# Shaping a minibinder for desulfoferrodoxin

The target is bacterial desulfoferrodoxin: MVCCGQPMQHVTAKTADQGKEKHVPVIETIDGGIKVKVGGIPHPMAEEHYIEWVEILVDGKAYRQFLNPGQTPEAVFNMAPDGVKVREFCNVHGLWEGTNA

The starting minibinder is: DLEELKREIKRIVLEKFGIEARERGENGLIVSEDGSEKNPLFFISVWEEYIAIQLNRDHSLYKFRSKRAFLEYLRALQ

The two are predicted to dock like this:
Amino acid sequence: MVCCGQPMQHVTAKTADQGKEKHVPVIETIDGGIKVKVGGIPHPMAEEHYIEWVEILVDGKAYRQFLNPGQTPEAVFNMAPDGVKVREFCNVHGLWEGTNA
Amino acid sequence: DLEELKREIKRIVLEKFGIEARERGENGLIVSEDGSEKNPLFFISVWEEYIAIQLNRDHSLYKFRSKRAFLEYLRALQ
Repeated sequence: MVCCGQPMQHVTAKTADQGKEKHVPVIETIDGGIKVKVGGIPHPMAEEHYIEWVEILVDGKAYRQFLNPGQTPEAVFNMAPDGVKVREFCNVHGLWEGTNA
Repeated sequence: DLEELKREIKRIVLEKFGIEARERGENGLIVSEDGSEKNPLFFISVWEEYIAIQLNRDHSLYKFRSKRAFLEYLRALQ
């Protein structure tokens, strides 16, 4: 038996939950920016299972907001670029992304 | 324990990069040359089950299920 359990994993973003939108970020345009919600039904924000951060990627730069257990799983960014890529990281379920295009 | 691991990570970062890693919440460590969260060199998330690191240069995220493997990676990191 080959014990090649790789201790290091490159995490790739997931883009869709079939029939569910719990992790895929929902992007809402607001005055002067955007609000990112995780997800269409708010994700749990318990100590052992929560969204650690939400970020937007604009022109190769990341703008990240960190969340804590007990918070509403959402973040507001004071910029509204067209076609923004948004990512969020769940400590249990990994990396998820969406776009406002 | 997580606090002991965070202390070891901070020690390595200081020795290697000359930077005092800053705690963010209970599980996060931010490594930034200017103290800013905007463009850190990297961000480390430390959990019982894994350690994750996100690199600023390409926004790649890597997960390690072994504390030893993560520390070896960190010591080799440019």

Every structure and outcome here is a computed prediction, with no binding measurements behind it.

## Strand 5 and the loops

What does L61→Y/Y73→I do to the starting binder?

The predicted effect is strongly negative. In the starting design, our first template, L61 on strand 5 pairs its backbone with target V11 and packs against target V11, W53 and F89, while Y73 on helix 2 rests on target M8. The variant has no reliable docked structure, so the cause is unclear.

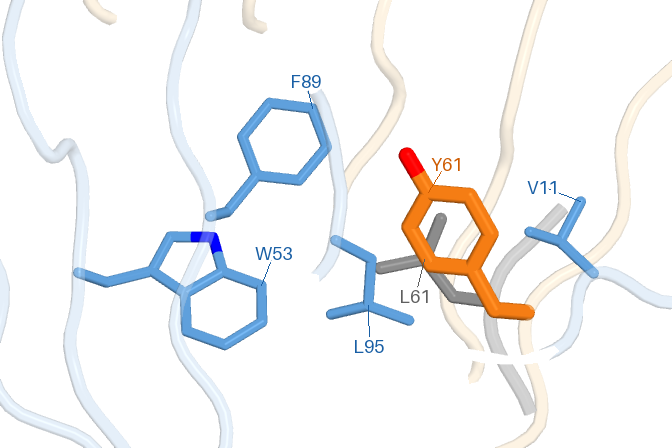
L61→Y near target V11, W53, F89 and L95, with the old side chain gray, the new one orange and target residues blue. In every panel, a dashed line is a polar contact in that particular model; a bond that most other predictions lack is treated as absent in the text.

How does E26→K/L61→V fare?

It is predicted to be beneficial and becomes the template. V61 retains leucine's contacts and adds target L95, while binder F43 reaches target W53. Loop position 26 makes no consistent contact either way. Valine suits strands, which may help, though neither mutation is tested alone.

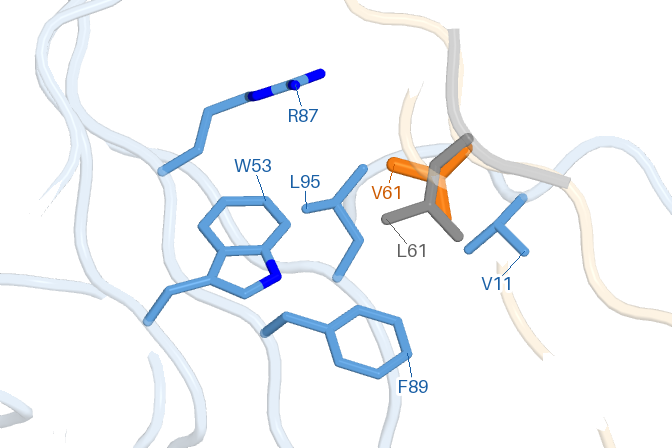
L61→V beside target V11, W53, R87, F89 and L95.

What about E37→Y/K38→R?

This round is predicted to be highly deleterious. In the template, loop residue E37 leans on target F66, and K38 grazes target A62, Y63 and R64. The variant cannot be placed with confidence, leaving the result unexplained.

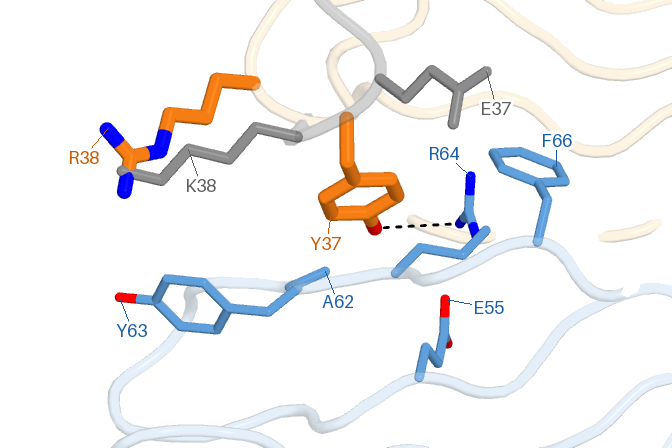
E37→Y/K38→R near target E55, A62, Y63, R64 and F66.

What comes of G28→I/V61→L?

The predicted effect is positive, and both mutations enter the template. Glycine made no lasting contact from strand 2, whereas I28 packs against target E52 and F66. L61 keeps target V11 and F89 but lacks valine's contacts with W53 and L95. The added nonpolar surface at 28 is a plausible source of the gain.

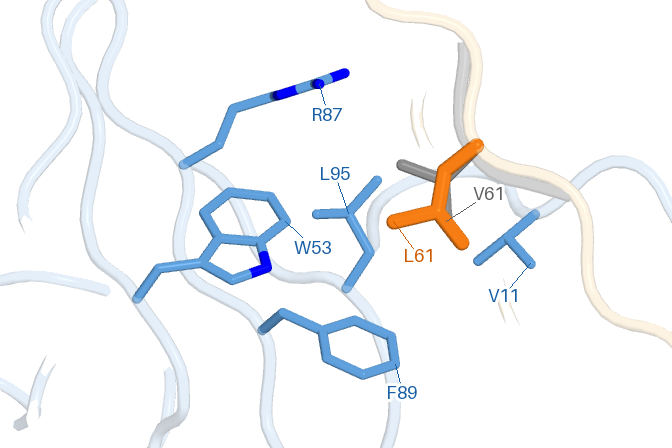
V61→L with target V11, W53, R87, F89 and L95.

How does the binder respond to Y50→H/L61→Y?

The predicted effect is sharply negative. Binder Y50, on strand 4, packed on target F89 and hydrogen-bonded to the backbone of target N91; the shorter histidine only brushes N91. Y61 adds contact with target W53, but binder Q54 loses its hydrogen bond to target R64. Lost reach at 50 or excess bulk at 61 could be responsible.

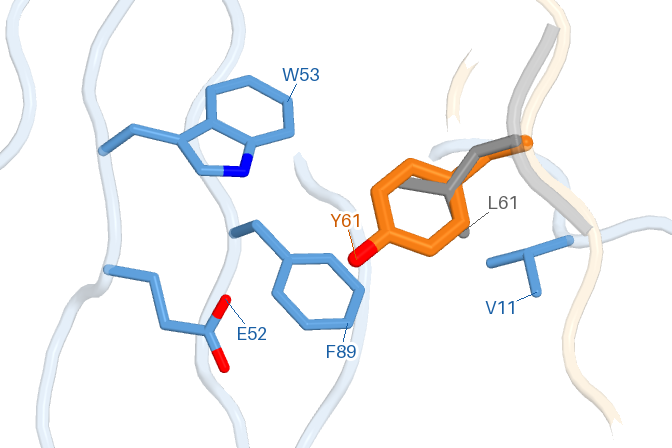
L61→Y among target V11, E52, W53 and F89.

## The strands facing target E52 and W53

What happens with I28→Y/S45→A?

The pair is predicted to be strongly deleterious. Y28 adds a hydrogen bond to target E52 and packing on W53, but alanine lacks the hydroxyl through which S45, on strand 3, bonded to E52. Binder W47 and Y50 also lose contacts with target N91, suggesting a disturbed fit.

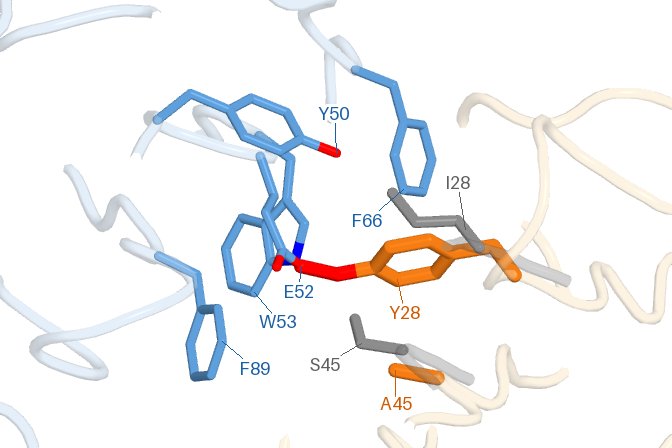
I28→Y/S45→A with target Y50, E52, W53, F66 and F89.

And with W47→T/Q54→E?

The predicted effect is negative. W47 covered target Y50 and N91 and hydrogen-bonded to E52, which threonine hardly reaches. E54 trades glutamine's packing on target W53 and hydrogen bond to R64 for salt bridges with R64 and R87, but sits near the like-charged target E55. Repulsion and the missing ring may outweigh those bridges.

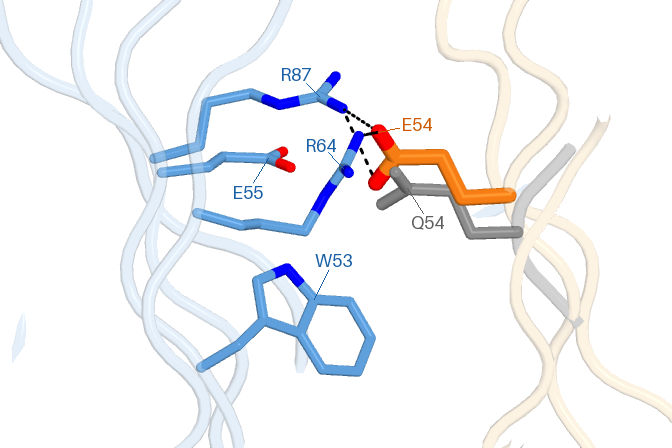
Q54→E amid target W53, E55, R64 and R87.

## The edge along target P7 to H10

Where does R65→L/Y73→L lead?

It is predicted to be severely deleterious. The template's loop residue R65 forms a backbone hydrogen bond with target P7, and Y73 touches target M8. No dependable complex emerges for the variant, so contacts cannot single out a cause.

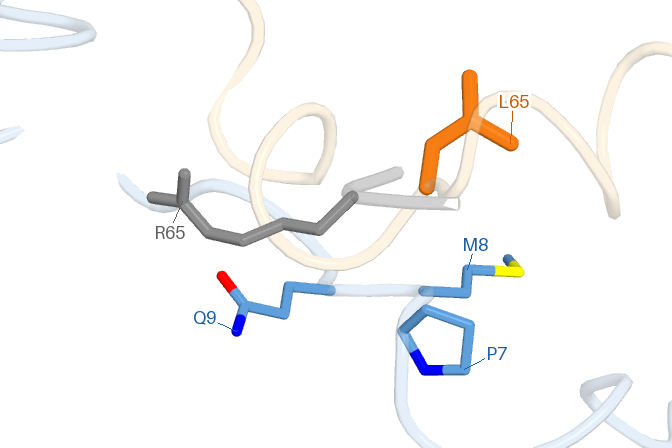
R65→L near target P7, M8 and Q9, with the variant overlaid on the earlier design's pose.

What is the effect of Y62→W/Y73→K?

It is predicted to be neutral, and the template stays. W62 keeps tyrosine's packing on target M8 and H10 and adds Q9, while K73 lets go of M8. Either the Y73 contact is dispensable or the larger ring makes up for it.

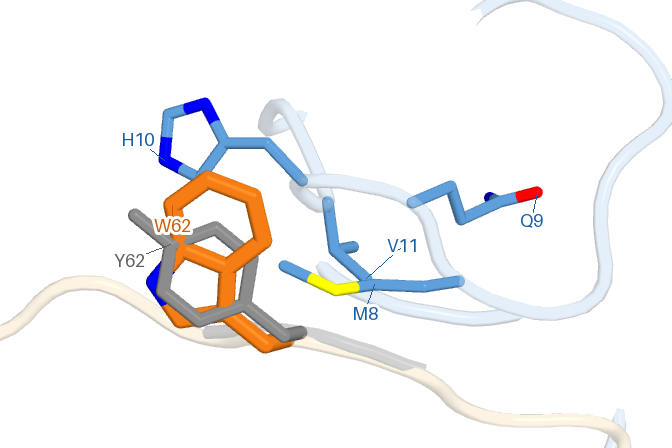
Y62→W along target M8, Q9, H10 and V11.

## The sheet against target E52, W53 and F66

How does S45→E/E72→L turn out?

The predicted effect is strongly negative. Although E45 hydrogen-bonds to target W53 and packs on F89, it replaces a hydrogen bond to target E52 with a nearby negative charge. Helix position 72 has no stable contact in either form, so repulsion at 45 is the likelier explanation.

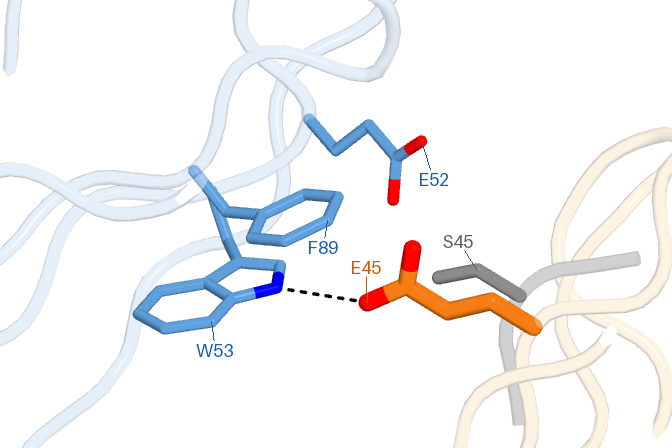
S45→E next to target E52, W53 and F89.

What does I28→V/Q54→N do?

This round is predicted to be neutral and is not kept. V28 holds target F66 but loses E52, and N54 only skims target W53, R64 and R87, without glutamine's hydrogen bond. Both shorter side chains appear tolerable.

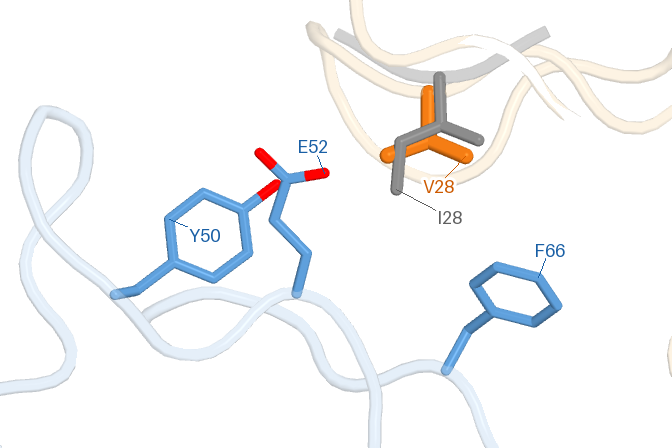
I28→V near target Y50, E52 and F66.

What follows from I30→R/L61→F?

The pair is predicted to be highly deleterious. R30 still packs on target F66 from strand 2, and F61 adds target W53, but binder E37 leaves F66 and binder Q54 switches its hydrogen bond from target R64 to R87. A charge in a nonpolar patch or crowding at 61 might explain this.

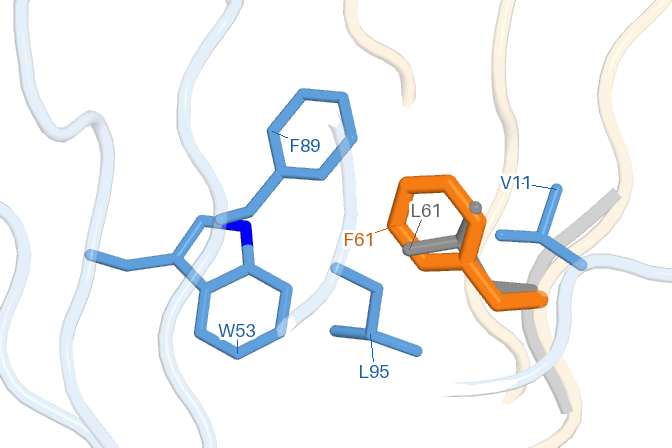
L61→F beside target V11, W53, F89 and L95.

How about F43→W/A69→M?

Here the predicted effect is negative. The larger residues keep the same partners: target W53, R64 and F66 for position 43, and target P7 for 69. Binder Y50 loses target F89, and binder N56 replaces Q54 in bonding to target R64. The extra bulk may shift the fit.

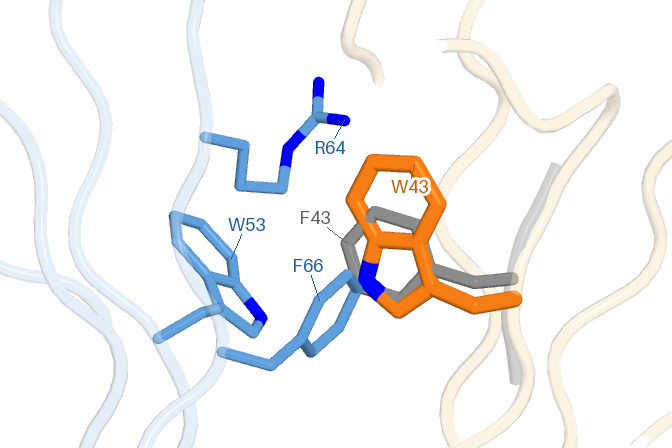
F43→W against target W53, R64 and F66.

## Across the sheet, from strand 1 to strand 5

What results from R24→I/L61→V?

The predicted effect is neutral, so the template is unchanged. On strand 1, I24 preserves packing on target F66 but gives up arginine's hydrogen bonds to the F66 backbone and target N68. V61 keeps target V11 and loses F89. The lost contacts seem nonessential.

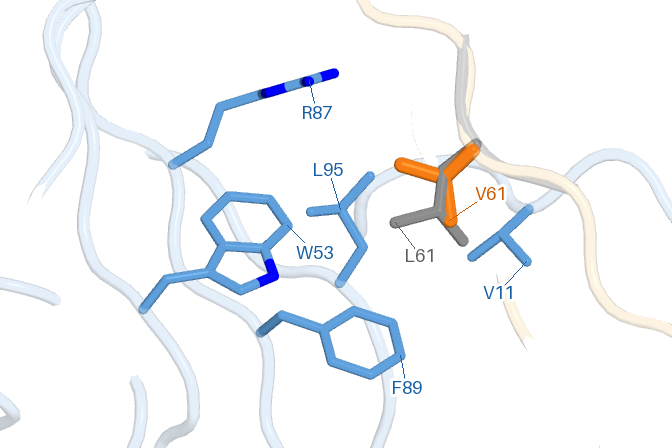
L61→V with target V11, W53, R87, F89 and L95.

And from H59→F/R65→F?

These mutations are predicted to be neutral and are left behind. F59 keeps histidine's contacts with target L57, A62 and R87, exchanging a hydrogen bond to the target G60 backbone for packing on G60 and K61. F65 retains the backbone bond to target P7 and also packs against it. Added packing may merely balance lost polar contact.

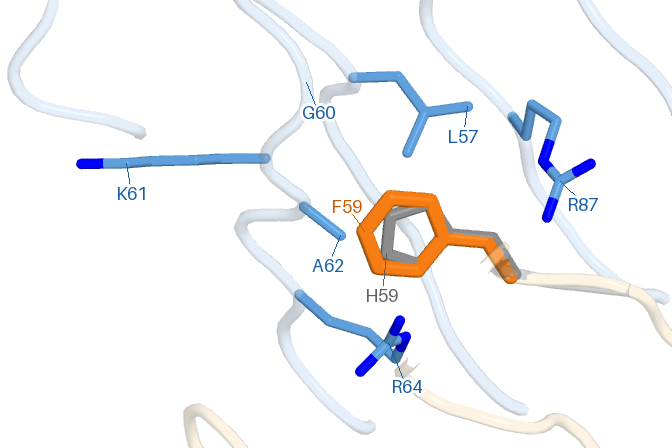
H59→F among target L57, G60, K61, A62, R64 and R87.

How does R24→P/L61→F compare?

It is predicted to be deleterious. P24 stays on target F66 and bonds to N68 through its backbone, but loses the hydrogen bond to F66. F61 again adds target W53, while binder Q54 loses W53 and binder E37 loses F66. Proline fits strands poorly, and the ring at 61 may crowd its neighbors.

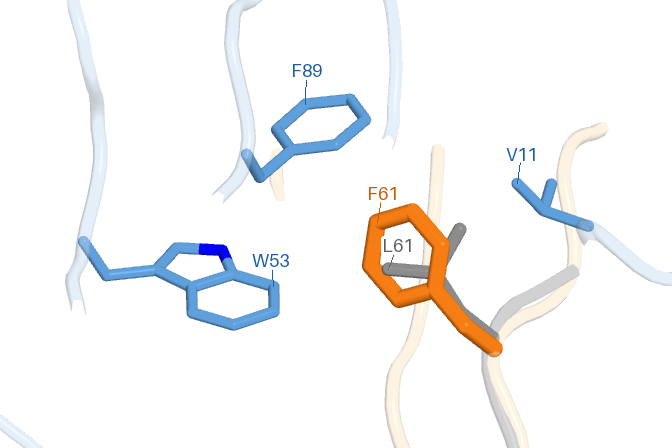
L61→F near target V11, W53 and F89.

What happens with Q54→Y/L61→V?

The predicted effect is positive, making this the new template. Y54 keeps glutamine's contacts with target W53 and R64, adds packing on E55 and R64, and hydrogen-bonds to E55. Binder N56 also bonds to target R64, while V61 touches only target V11. A ring with a hydroxyl plausibly suits this aromatic and charged patch, though valine may contribute too.

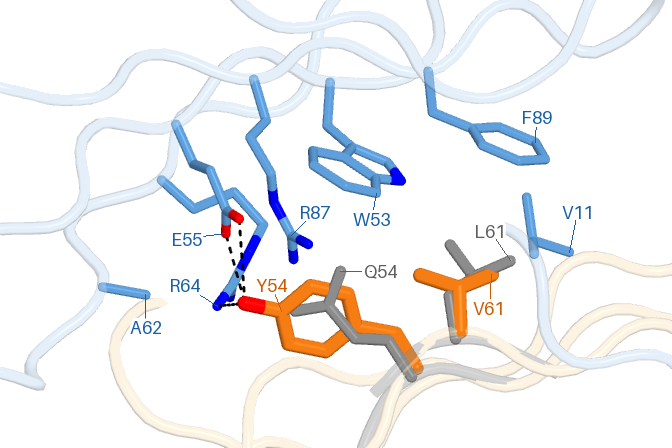
Q54→Y/L61→V with target V11, W53, E55, A62, R64, R87 and F89.

What does I28→L/Y62→W bring?

It is predicted to be neutral and is not adopted. L28 keeps target F66 but loses E52, while W62 adds target Q9 to M8 and H10. Both positions seem to accept similar side chains.

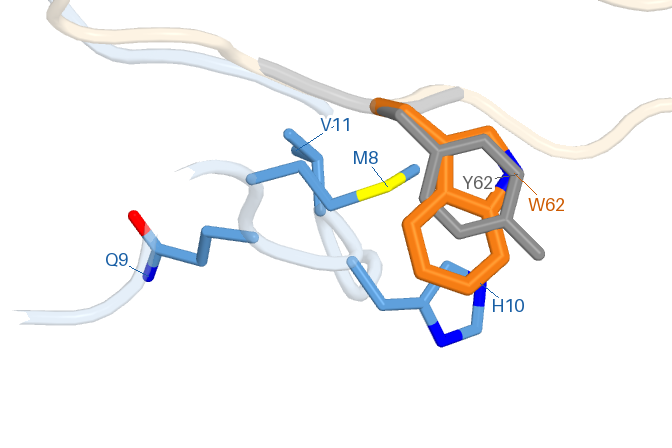
Y62→W beside target M8, Q9, H10 and V11.

## What the target favors

The best design carries E26→K/G28→I/Q54→Y/L61→V: DLEELKREIKRIVLEKFGIEARERGKNILIVSEDGSEKNPLFFISVWEEYIAIYLNRDHSVYKFRSKRAFLEYLRALQ

It is predicted to be far better than the start, with a confidently modelled interface in which binder K26 also forms a salt bridge with target E47.

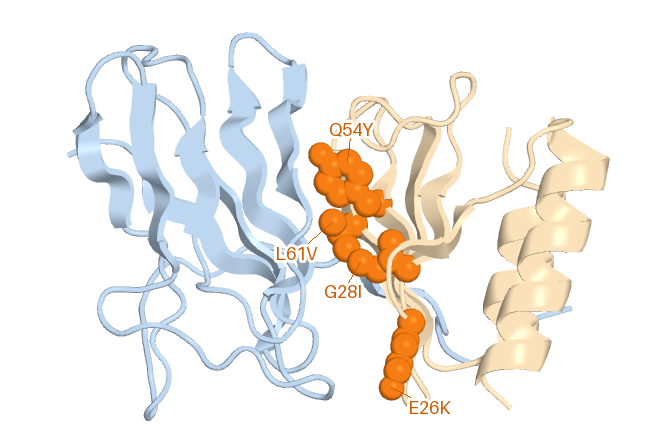
The final complex, with the target pale blue, the binder pale orange and side chains that differ from the start as orange spheres.

The predictions favor a binder strand whose backbone, at 61 and 63, pairs with target V11 and Q9. Position 61 suits valine or leucine, while 62 accepts tyrosine or tryptophan over target M8 and H10. Around target F66, they favor aliphatic residues at binder 28 and 30, with phenylalanine at 43. Toward target E52 and N91, they favor keeping binder S45, W47 and Y50. Tyrosine at 54 suits target W53, E55 and R64.

Since mutations came in pairs, the cautions are inferences. The predictions argue against aromatic rings at 61, acids at 45 or 54 near the target's glutamates, and smaller replacements for the rings at 47 and 50.